# Fitting a Minibinder to a Type ISP Restriction/Modification Enzyme

This site asks one small protein to satisfy several kinds of chemistry: nonpolar and aromatic side chains on helices, a strand edge offering backbone hydrogen bonds, and scattered charges. The target is a type ISP restriction/modification enzyme from Bacilli, possibly a single domain of it.

Target sequence: KDLARIPIVKNVRRYVEIGQQLLDLHINYEEAEQYTDCKVIFHTDKPSYKVKKMRFKSRDDHSGIKFNSDITIENIPSRAYDYIVNGRSAIEWIMDQYQVKTDKASQITDDPNEYSDDPQYIFKLLLRIITVSLKTLDLVAQLPEFEVAE

Starting 68-residue binder: EMTLKEFLPELYFNLILSRRPRKVNGKVVRKRSVYGTEFLKALLEEGAKYIEYKIDEDGRIIVRPVKE

A model of the two together, with the target as the first chain:
């Protein structure tokens, strides 16, 4: 059977060095620094951190995310959305995976608010994924230009 | 055909997705697989010119260095 092939590049040891840093960053994503150069708007004095479905402020403005009815995050840098995996940014993957869904066939509700004893887990995760996205782009930028090994 | 520069971030973000917490039978569970190390080791195999890979239905990657 034909398997997909990736050519090994000339400076492969640099790729391994950066690849290890990328691995450590992604495995430890729940400990990444929460992104702080954004604006967090609380619409109430005692905000809930529960999420049903995160939404962008508008289709064409991804700098703002309505986390829930109590919390909006603004000034998310556009560069953070350049970390794209399988047609979607990492941020959009997290927004999709961390929503309340009820499976019609089983009637089981998957509620990501129940995944952690920390009521702010999903909120912190979103800010951490912004950091992971920016750091991933920085690390990928350090990879040598593609040249096939001889 | 995908280059190493394109492949590495995709491989590693799949670790986040596969290792995320989920609730099963009232308990929060996580997968602990770490297949990114195996990929890096394959890159260093002496004489290798390509990495062959396959991604299964569960998102796991199987890698093999190839000399031809």
């Amino acid at each position: 059977k034909d398997l997909a092939r990736i050519p090994i590049v000339k400076n492969v040891r640099r790729y391994v060095e950066i690849g290890q840093q990328l691995l450590d960053l992604h495995i430890n994503y729940e400990e990444a620094e929460q992104y702080t150069d954004c604006k967090v708007i609380f619409h109430t004095d005692k905000p809930s951190y529960k999420v049903k479905k995160m939404r962008f402020k508008s289709r064409d403005d991804h700098s703002g995310i309505k986390f829930n009815s109590d919390i909006t995050i603004e000034n998310i840098p556009s560069r953070a959305y350049d970390y794209i995996v399988n047609g979607r940014s990492a941020i959009e993957w997290i927004m999709d995976q961390y929503q309340v869904k009820t499976d019609k066939a089983s009637q089981i509700t998957d509620d990501p608010n129940e995944y952690s004893d920390d009521p702010q887990y999903i909120f912190k995760l979103l800010l951490r994924i912004i950091t992971v996205s920016l750091k991933t782009l920085d690390l990928v930028a350090q990879l040598p230009e593609f040249e096939v090994a001889e | 055909e995908m280059t190493l520069k394109e492949f590495l971030p995709e491989l590693y973000f799949n670790l986040i997705l596969s290792r995320r917490p989920r609730k099963v039978n009232g308990k929060v569970v996580r997968k602990r697989s770490v297949y990114g190390t195996e990929f890096l080791k394959a890159l260093l195999e002496e004489g290798a010119k390509y990495i062959e890979y396959k991604i299964d239905e569960d998102g796991r990657i199987i890698v093999r260095p190839v000399k031809e």

All structures, and all verdicts on whether binding rises, falls or holds, come from computation rather than measurement. Each mutant carries two substitutions in the binder and is compared with the template, the best design so far.

## Mutant 1

Problem: Loop residue Thr3 touches target Phe146, while Pro9, in the first helix, meets target Tyr83 and Val140. Is predicted binding preserved, improved or reduced following Thr3 to Leu and Pro9 to Met?

Solution: Reduced. The leucine only grazes target Ile6. Methionine keeps proline's neighbors but loses its backbone hydrogen bond to target Tyr83. Either loss could contribute.

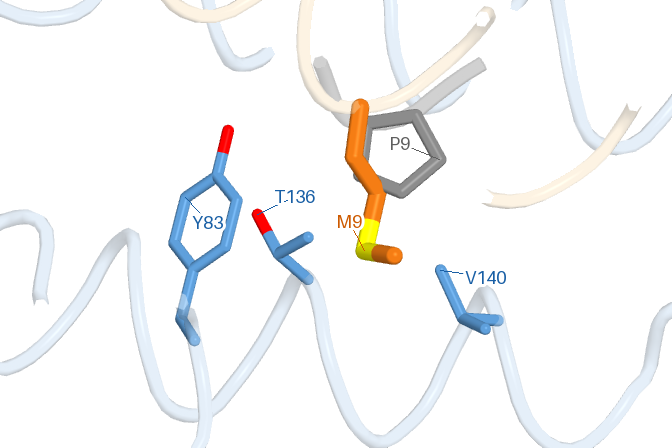
Pro9 to Met beside target Tyr83, Thr136 and Val140, with the old side chain gray, the new one orange and target residues blue. In every panel, a dashed line is a polar contact in that particular model; a bond that most other predictions lack is treated as absent in the text.

## Mutant 2

Problem: Tyr12, in the first helix, hydrogen-bonds to the backbone of target Gly19 and contacts target Leu22, Leu23 and His26. Strand residue Arg22 brushes target Tyr115. Do Tyr12 to Trp and Arg22 to Leu weaken the modelled interaction?

Solution: Yes, severely. No reliable bound arrangement emerges. Tryptophan may be too bulky against the target helix, though the substitutions cannot be separated.

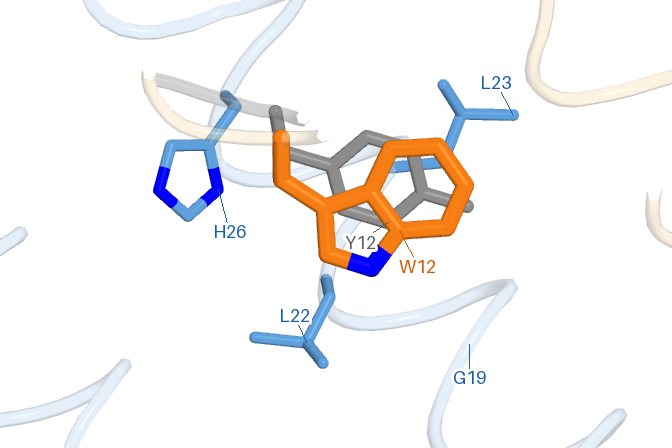
Tyr12 to Trp beside target Gly19, Leu22, Leu23 and His26.

## Mutant 3

Problem: Loop residue Met2 skims target Arg5, Ile6 and Pro7, and strand residue Lys54 rests on target Leu3. With Met2 to Leu and Lys54 to Leu, is predicted binding weaker or stronger?

Solution: Much weaker, most likely. Leu2 still skims target Ile6, and Leu54 keeps lysine's partner. Small gains and losses along the first helix do not explain so large a drop.

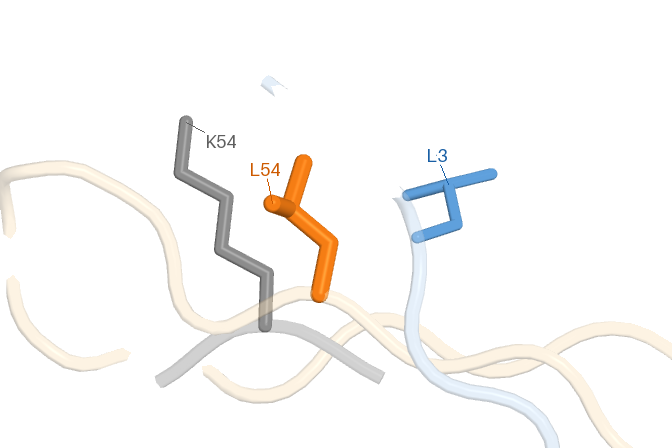
Lys54 to Leu beside target Leu3.

## Mutant 4

Problem: Phe7, in the first helix, lies against target Ile6, and loop residue Pro21 against target Tyr115 and Tyr121. Do Phe7 to Trp and Pro21 to Phe enhance predicted binding?

Solution: No, they reduce it sharply, leaving the binder's placement uncertain. Either larger ring might fit poorly.

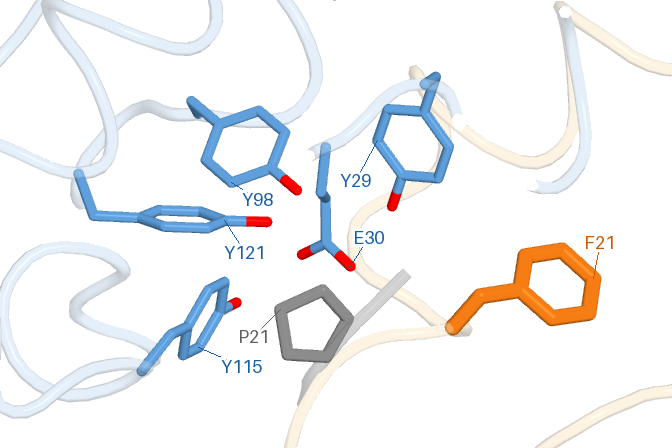
Pro21 to Phe, overlaid on the template's pose, near target Tyr29, Glu30, Tyr98, Tyr115 and Tyr121.

## Mutant 5

Problem: Tyr12 sits against the target helix bearing Gly19. Strand residue Ile51 pairs its backbone with target Ile6 and touches target Ile8. Is a mutant with Tyr12 to Leu and Ile51 to Leu expected to outperform the template?

Solution: No, it underperforms. Leu12 retains target Leu22, Leu23 and His26 but cannot make tyrosine's hydrogen bond. Leu51 stays paired but leaves target Ile8. Losing a beta-branched side chain, which suits strands, may be part of the cost.

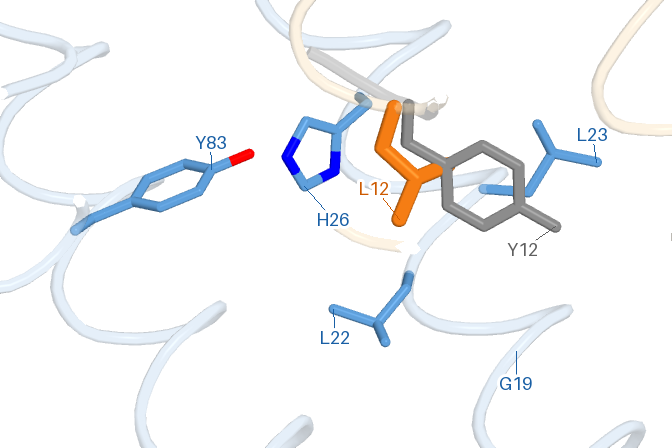
Tyr12 to Leu beside target Gly19, Leu22, Leu23, His26 and Tyr83.

## Mutant 6

Problem: Tyr12 has its hydrogen bond to target Gly19. Strand residue Glu52 touches target Leu3 and forms a salt bridge with target Arg5. What happens to predicted binding following Tyr12 to Ala and Glu52 to Asp?

Solution: It improves, and this mutant becomes the template. Ala12 gives up the hydrogen bond but touches target Leu22 and His26, while Asp52 keeps glutamate's contacts. Binder Phe13 now reaches target His26, and binder Leu15 and Leu40 reach target Leu23. A small residue may let the helices settle closer, although aspartate could share the credit.

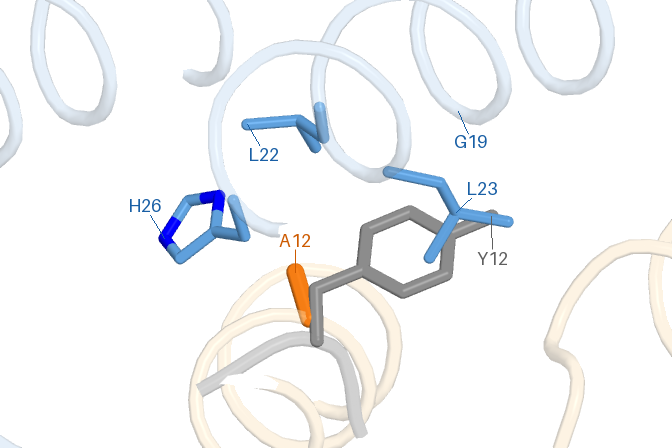
Tyr12 to Ala beside target Gly19, Leu22, Leu23 and His26.

## Mutant 7

Problem: In the first helix, Leu15 contacts target Leu23 and Ile27, and Ile16 contacts target His26 and Tyr29. Do Leu15 to Phe and Ile16 to His weaken the modelled interaction?

Solution: Yes. Phe15 loses target Ile27, while His16 keeps isoleucine's partners and adds target Ile94. Placing a polar ring beside that nonpolar residue may be costly.

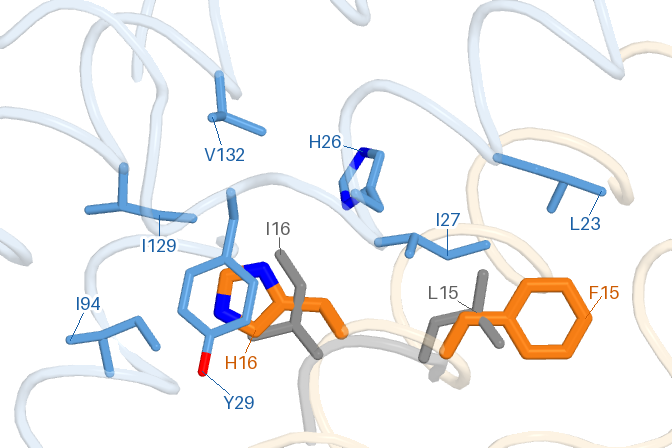
Ile16 to His and Leu15 to Phe near target Leu23, His26, Ile27, Tyr29, Ile94 and Ile129.

## Mutant 8

Problem: Phe13, in the first helix, nestles among target His26, Tyr83, Val85, Ala90 and Trp93. Strand residue Val28 touches target Tyr115. With Phe13 to Asp and Val28 to Ile, is predicted binding weaker or stronger?

Solution: Weaker, most likely. Ile28 keeps valine's contact, but Asp13 retains only target Val85. A short, charged side chain probably leaves this largely nonpolar pocket unfilled.

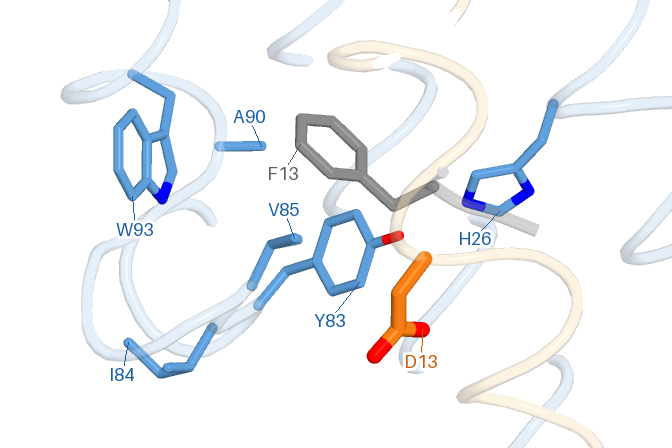
Phe13 to Asp beside target His26, Tyr83, Val85, Ala90 and Trp93.

## Mutant 9

Problem: Terminal Glu1 grazes target Arg5, and Val28 rests on target Tyr115. Do Glu1 to Gln and Val28 to Ile enhance predicted binding?

Solution: No, it is essentially unaltered, and the template stays. Gln1 meets target Pro7, and Ile28 keeps valine's partner. Since Ile28 is tolerated here, Asp13 is the likelier cause of the previous decline.

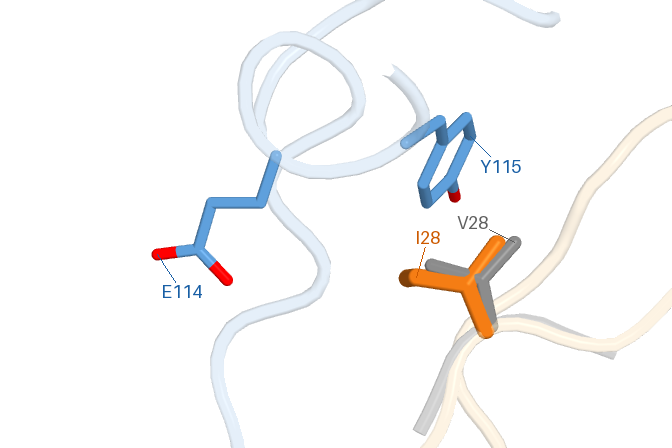
Val28 to Ile beside target Glu114 and Tyr115.

## Mutant 10

Problem: Ile16 contacts target His26 and Tyr29, and Pro21 contacts target Tyr115. Is a mutant with Ile16 to Met and Pro21 to Arg expected to outperform the template?

Solution: No, it is on par and is not kept. Met16 extends to target Ile129, while Arg21 adds target Tyr121 and a salt bridge with target Glu30. The cost of ordering two flexible side chains may offset these gains.

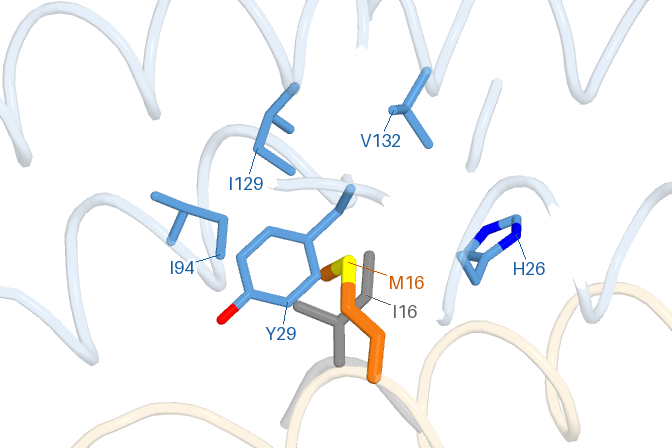
Ile16 to Met beside target His26, Tyr29, Ile94, Ile129 and Val132.

## Mutant 11

Problem: Loop residue Arg30 forms a salt bridge with target Glu30, and strand residue Arg64 brushes target Leu3. Is predicted binding preserved, improved or reduced following Arg30 to Asn and Arg64 to Leu?

Solution: Reduced. Short, neutral Asn30 makes no lasting contact, while Leu64 remains peripheral. The lost charge pair is the likeliest explanation.

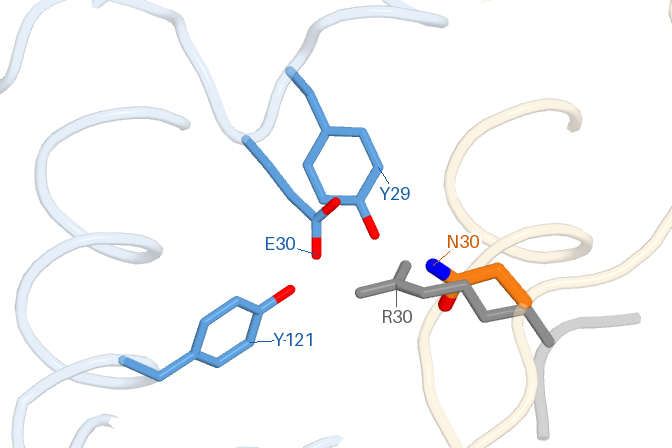
Arg30 to Asn near target Tyr29, Glu30 and Tyr121.

## Mutant 12

Problem: Lys5, in the first helix, lies along target Val140 and Leu143, hydrogen-bonding to the latter's backbone. Leu43, in the second helix, contacts target Val12 and Val16. Do Lys5 to Glu and Leu43 to Glu weaken the modelled interaction?

Solution: Yes, greatly, and no dependable pose remains. Glutamate cannot donate lysine's hydrogen bond, and its charge is ill suited to a pair of valines. Either could be responsible.

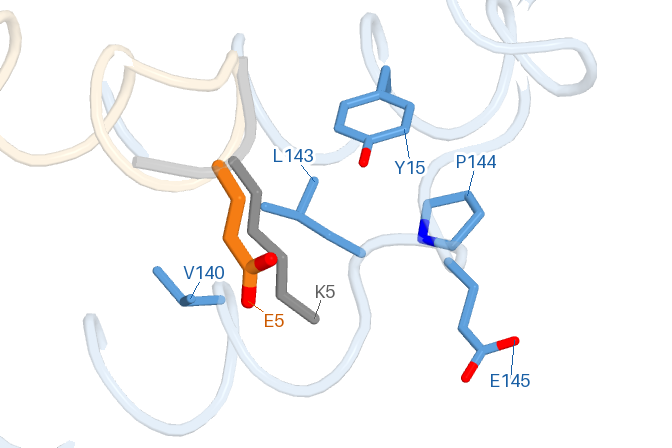
Lys5 to Glu near target Tyr15, Val140, Leu143, Pro144 and Glu145.

## Mutant 13

Problem: Lys5 meets target Val140 and Leu143, and Pro21 meets target Tyr115. With Lys5 to Phe and Pro21 to Asp, is predicted binding weaker or stronger?

Solution: Far weaker, most likely, with no trustworthy placement. Phenylalanine also lacks lysine's donor group, and aspartate might repel target Glu30. Neither effect is isolated.

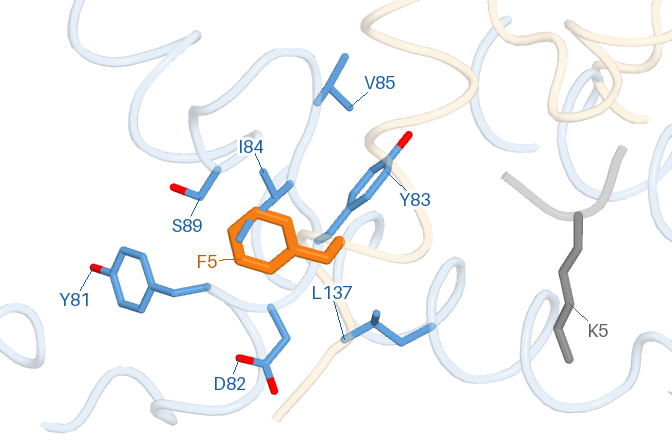
Lys5 to Phe, overlaid on the template's pose, near target Tyr81, Asp82, Tyr83, Val85 and Leu137.

## Mutant 14

Problem: Glu1 skims target Arg5, and Leu43 covers target Val12 and Val16. Do Glu1 to Ala and Leu43 to Ile enhance predicted binding?

Solution: No, they reduce it. Ala1 makes no steady contact, and Ile43 keeps both valines, so the contacts explain little. Isoleucine's beta branch may suit the helix less well.

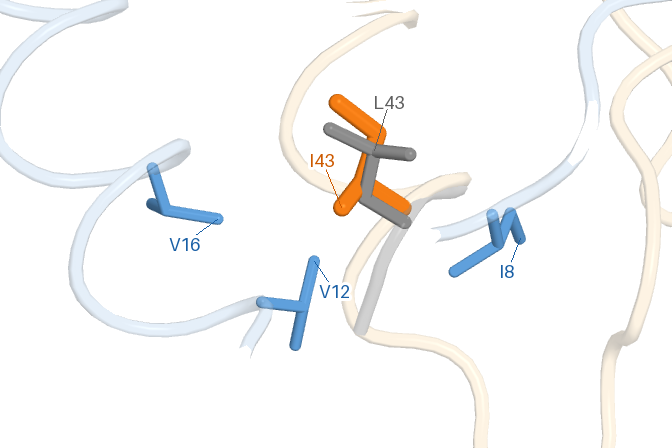
Leu43 to Ile beside target Ile8, Val12 and Val16.

## Mutant 15

Problem: Ala12 touches target Leu22 and His26, and Asp52 pairs with target Arg5. Is a mutant with Ala12 to Ile and Asp52 to Glu expected to outperform the template?

Solution: No, it falls far short and has no credible pose. The starting design docks with Glu52 and differs only at position 12, which implicates isoleucine. Its branch may crowd a spot where tyrosine, leucine and alanine can all dock.

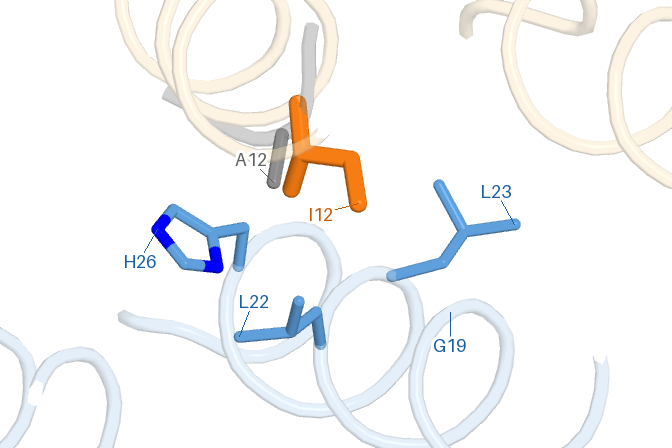
Ala12 to Ile beside target Gly19, Leu22, Leu23 and His26.

## Mutant 16

Problem: Phe13 fills the pocket at target Trp93, and Phe39, in the second helix, touches target Ile6. What happens to predicted binding following Phe13 to Asn and Phe39 to Ala?

Solution: It drops steeply, and the binder's position becomes uncertain. As with aspartate, a small polar residue probably cannot replace Phe13, and removing the Phe39 ring may compound the loss.

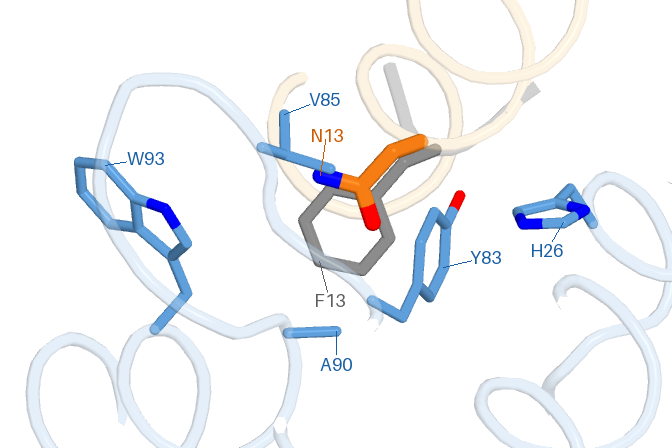
Phe13 to Asn beside target His26, Tyr83, Val85, Ala90 and Trp93.

## Mutant 17

Problem: Leu15 contacts target Leu23 and Ile27. Loop residue Arg20 hydrogen-bonds to target Gln97 and touches target Tyr98. Do Leu15 to Asn and Arg20 to His weaken the modelled interaction?

Solution: No, it tightens, and this mutant becomes the template. Asn15 meets target His26 and Ile27, while His20 only brushes target Tyr29, Gln97 and Tyr98. Binder Ala12 gains target Leu23, and binder Arg19 and Val34 gain target Ile27. The helices may seat better, but neither substitution can be credited alone.

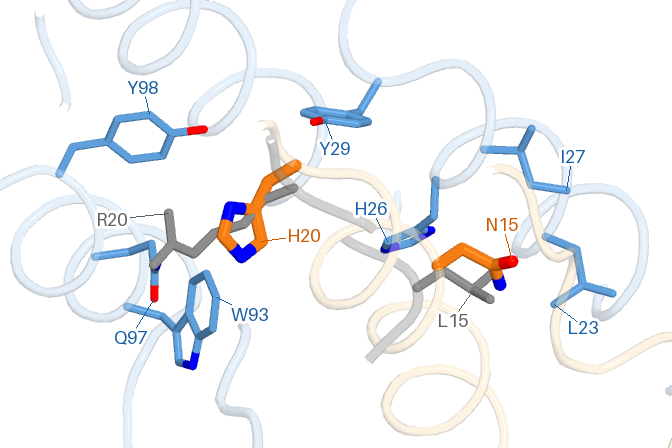
Arg20 to His and Leu15 to Asn near target Leu23, His26, Ile27, Tyr29, Gln97 and Tyr98.

## What this target wants

Mutant 17 is the best design, carrying Tyr12 to Ala, Leu15 to Asn, Arg20 to His and Glu52 to Asp. Its interface is confidently modelled, and its predicted binding is far better than the starting design's.

Final sequence: EMTLKEFLPELAFNNILSRHPRKVNGKVVRKRSVYGTEFLKALLEEGAKYIDYKIDEDGRIIVRPVKE

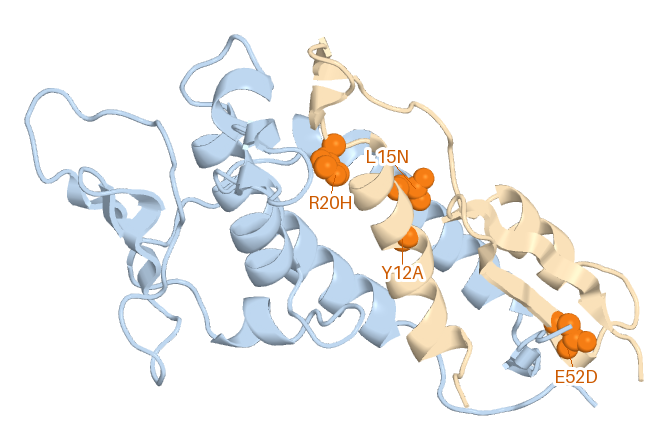
The final complex, with the target pale blue, the binder pale orange and side chains that differ from the start as orange spheres.

The predictions favor a binder whose first helix places a large nonpolar ring, Phe13, in the pocket at target Trp93, with small Ala12 and compact Asn15 facing the helix around target His26. Position 16 accepts isoleucine or methionine. Binder Leu40, Leu43 and Leu44 cover the surface around target Val16, while binder residues 49, 51 and 53 pair their backbones with target Ile8, Ile6 and Ala4. An acid at position 52 meets target Arg5, Arg30 meets target Glu30, and Lys5 lies along target Leu143.

With the caution that substitutions come in pairs, the predictions disfavor tryptophan or isoleucine at 12, small polar residues at 13, and replacing Lys5, Arg30 or Leu43. Fit appears to matter more than added contacts, since both predicted improvements give up a side-chain hydrogen bond while neighboring residues gain packing.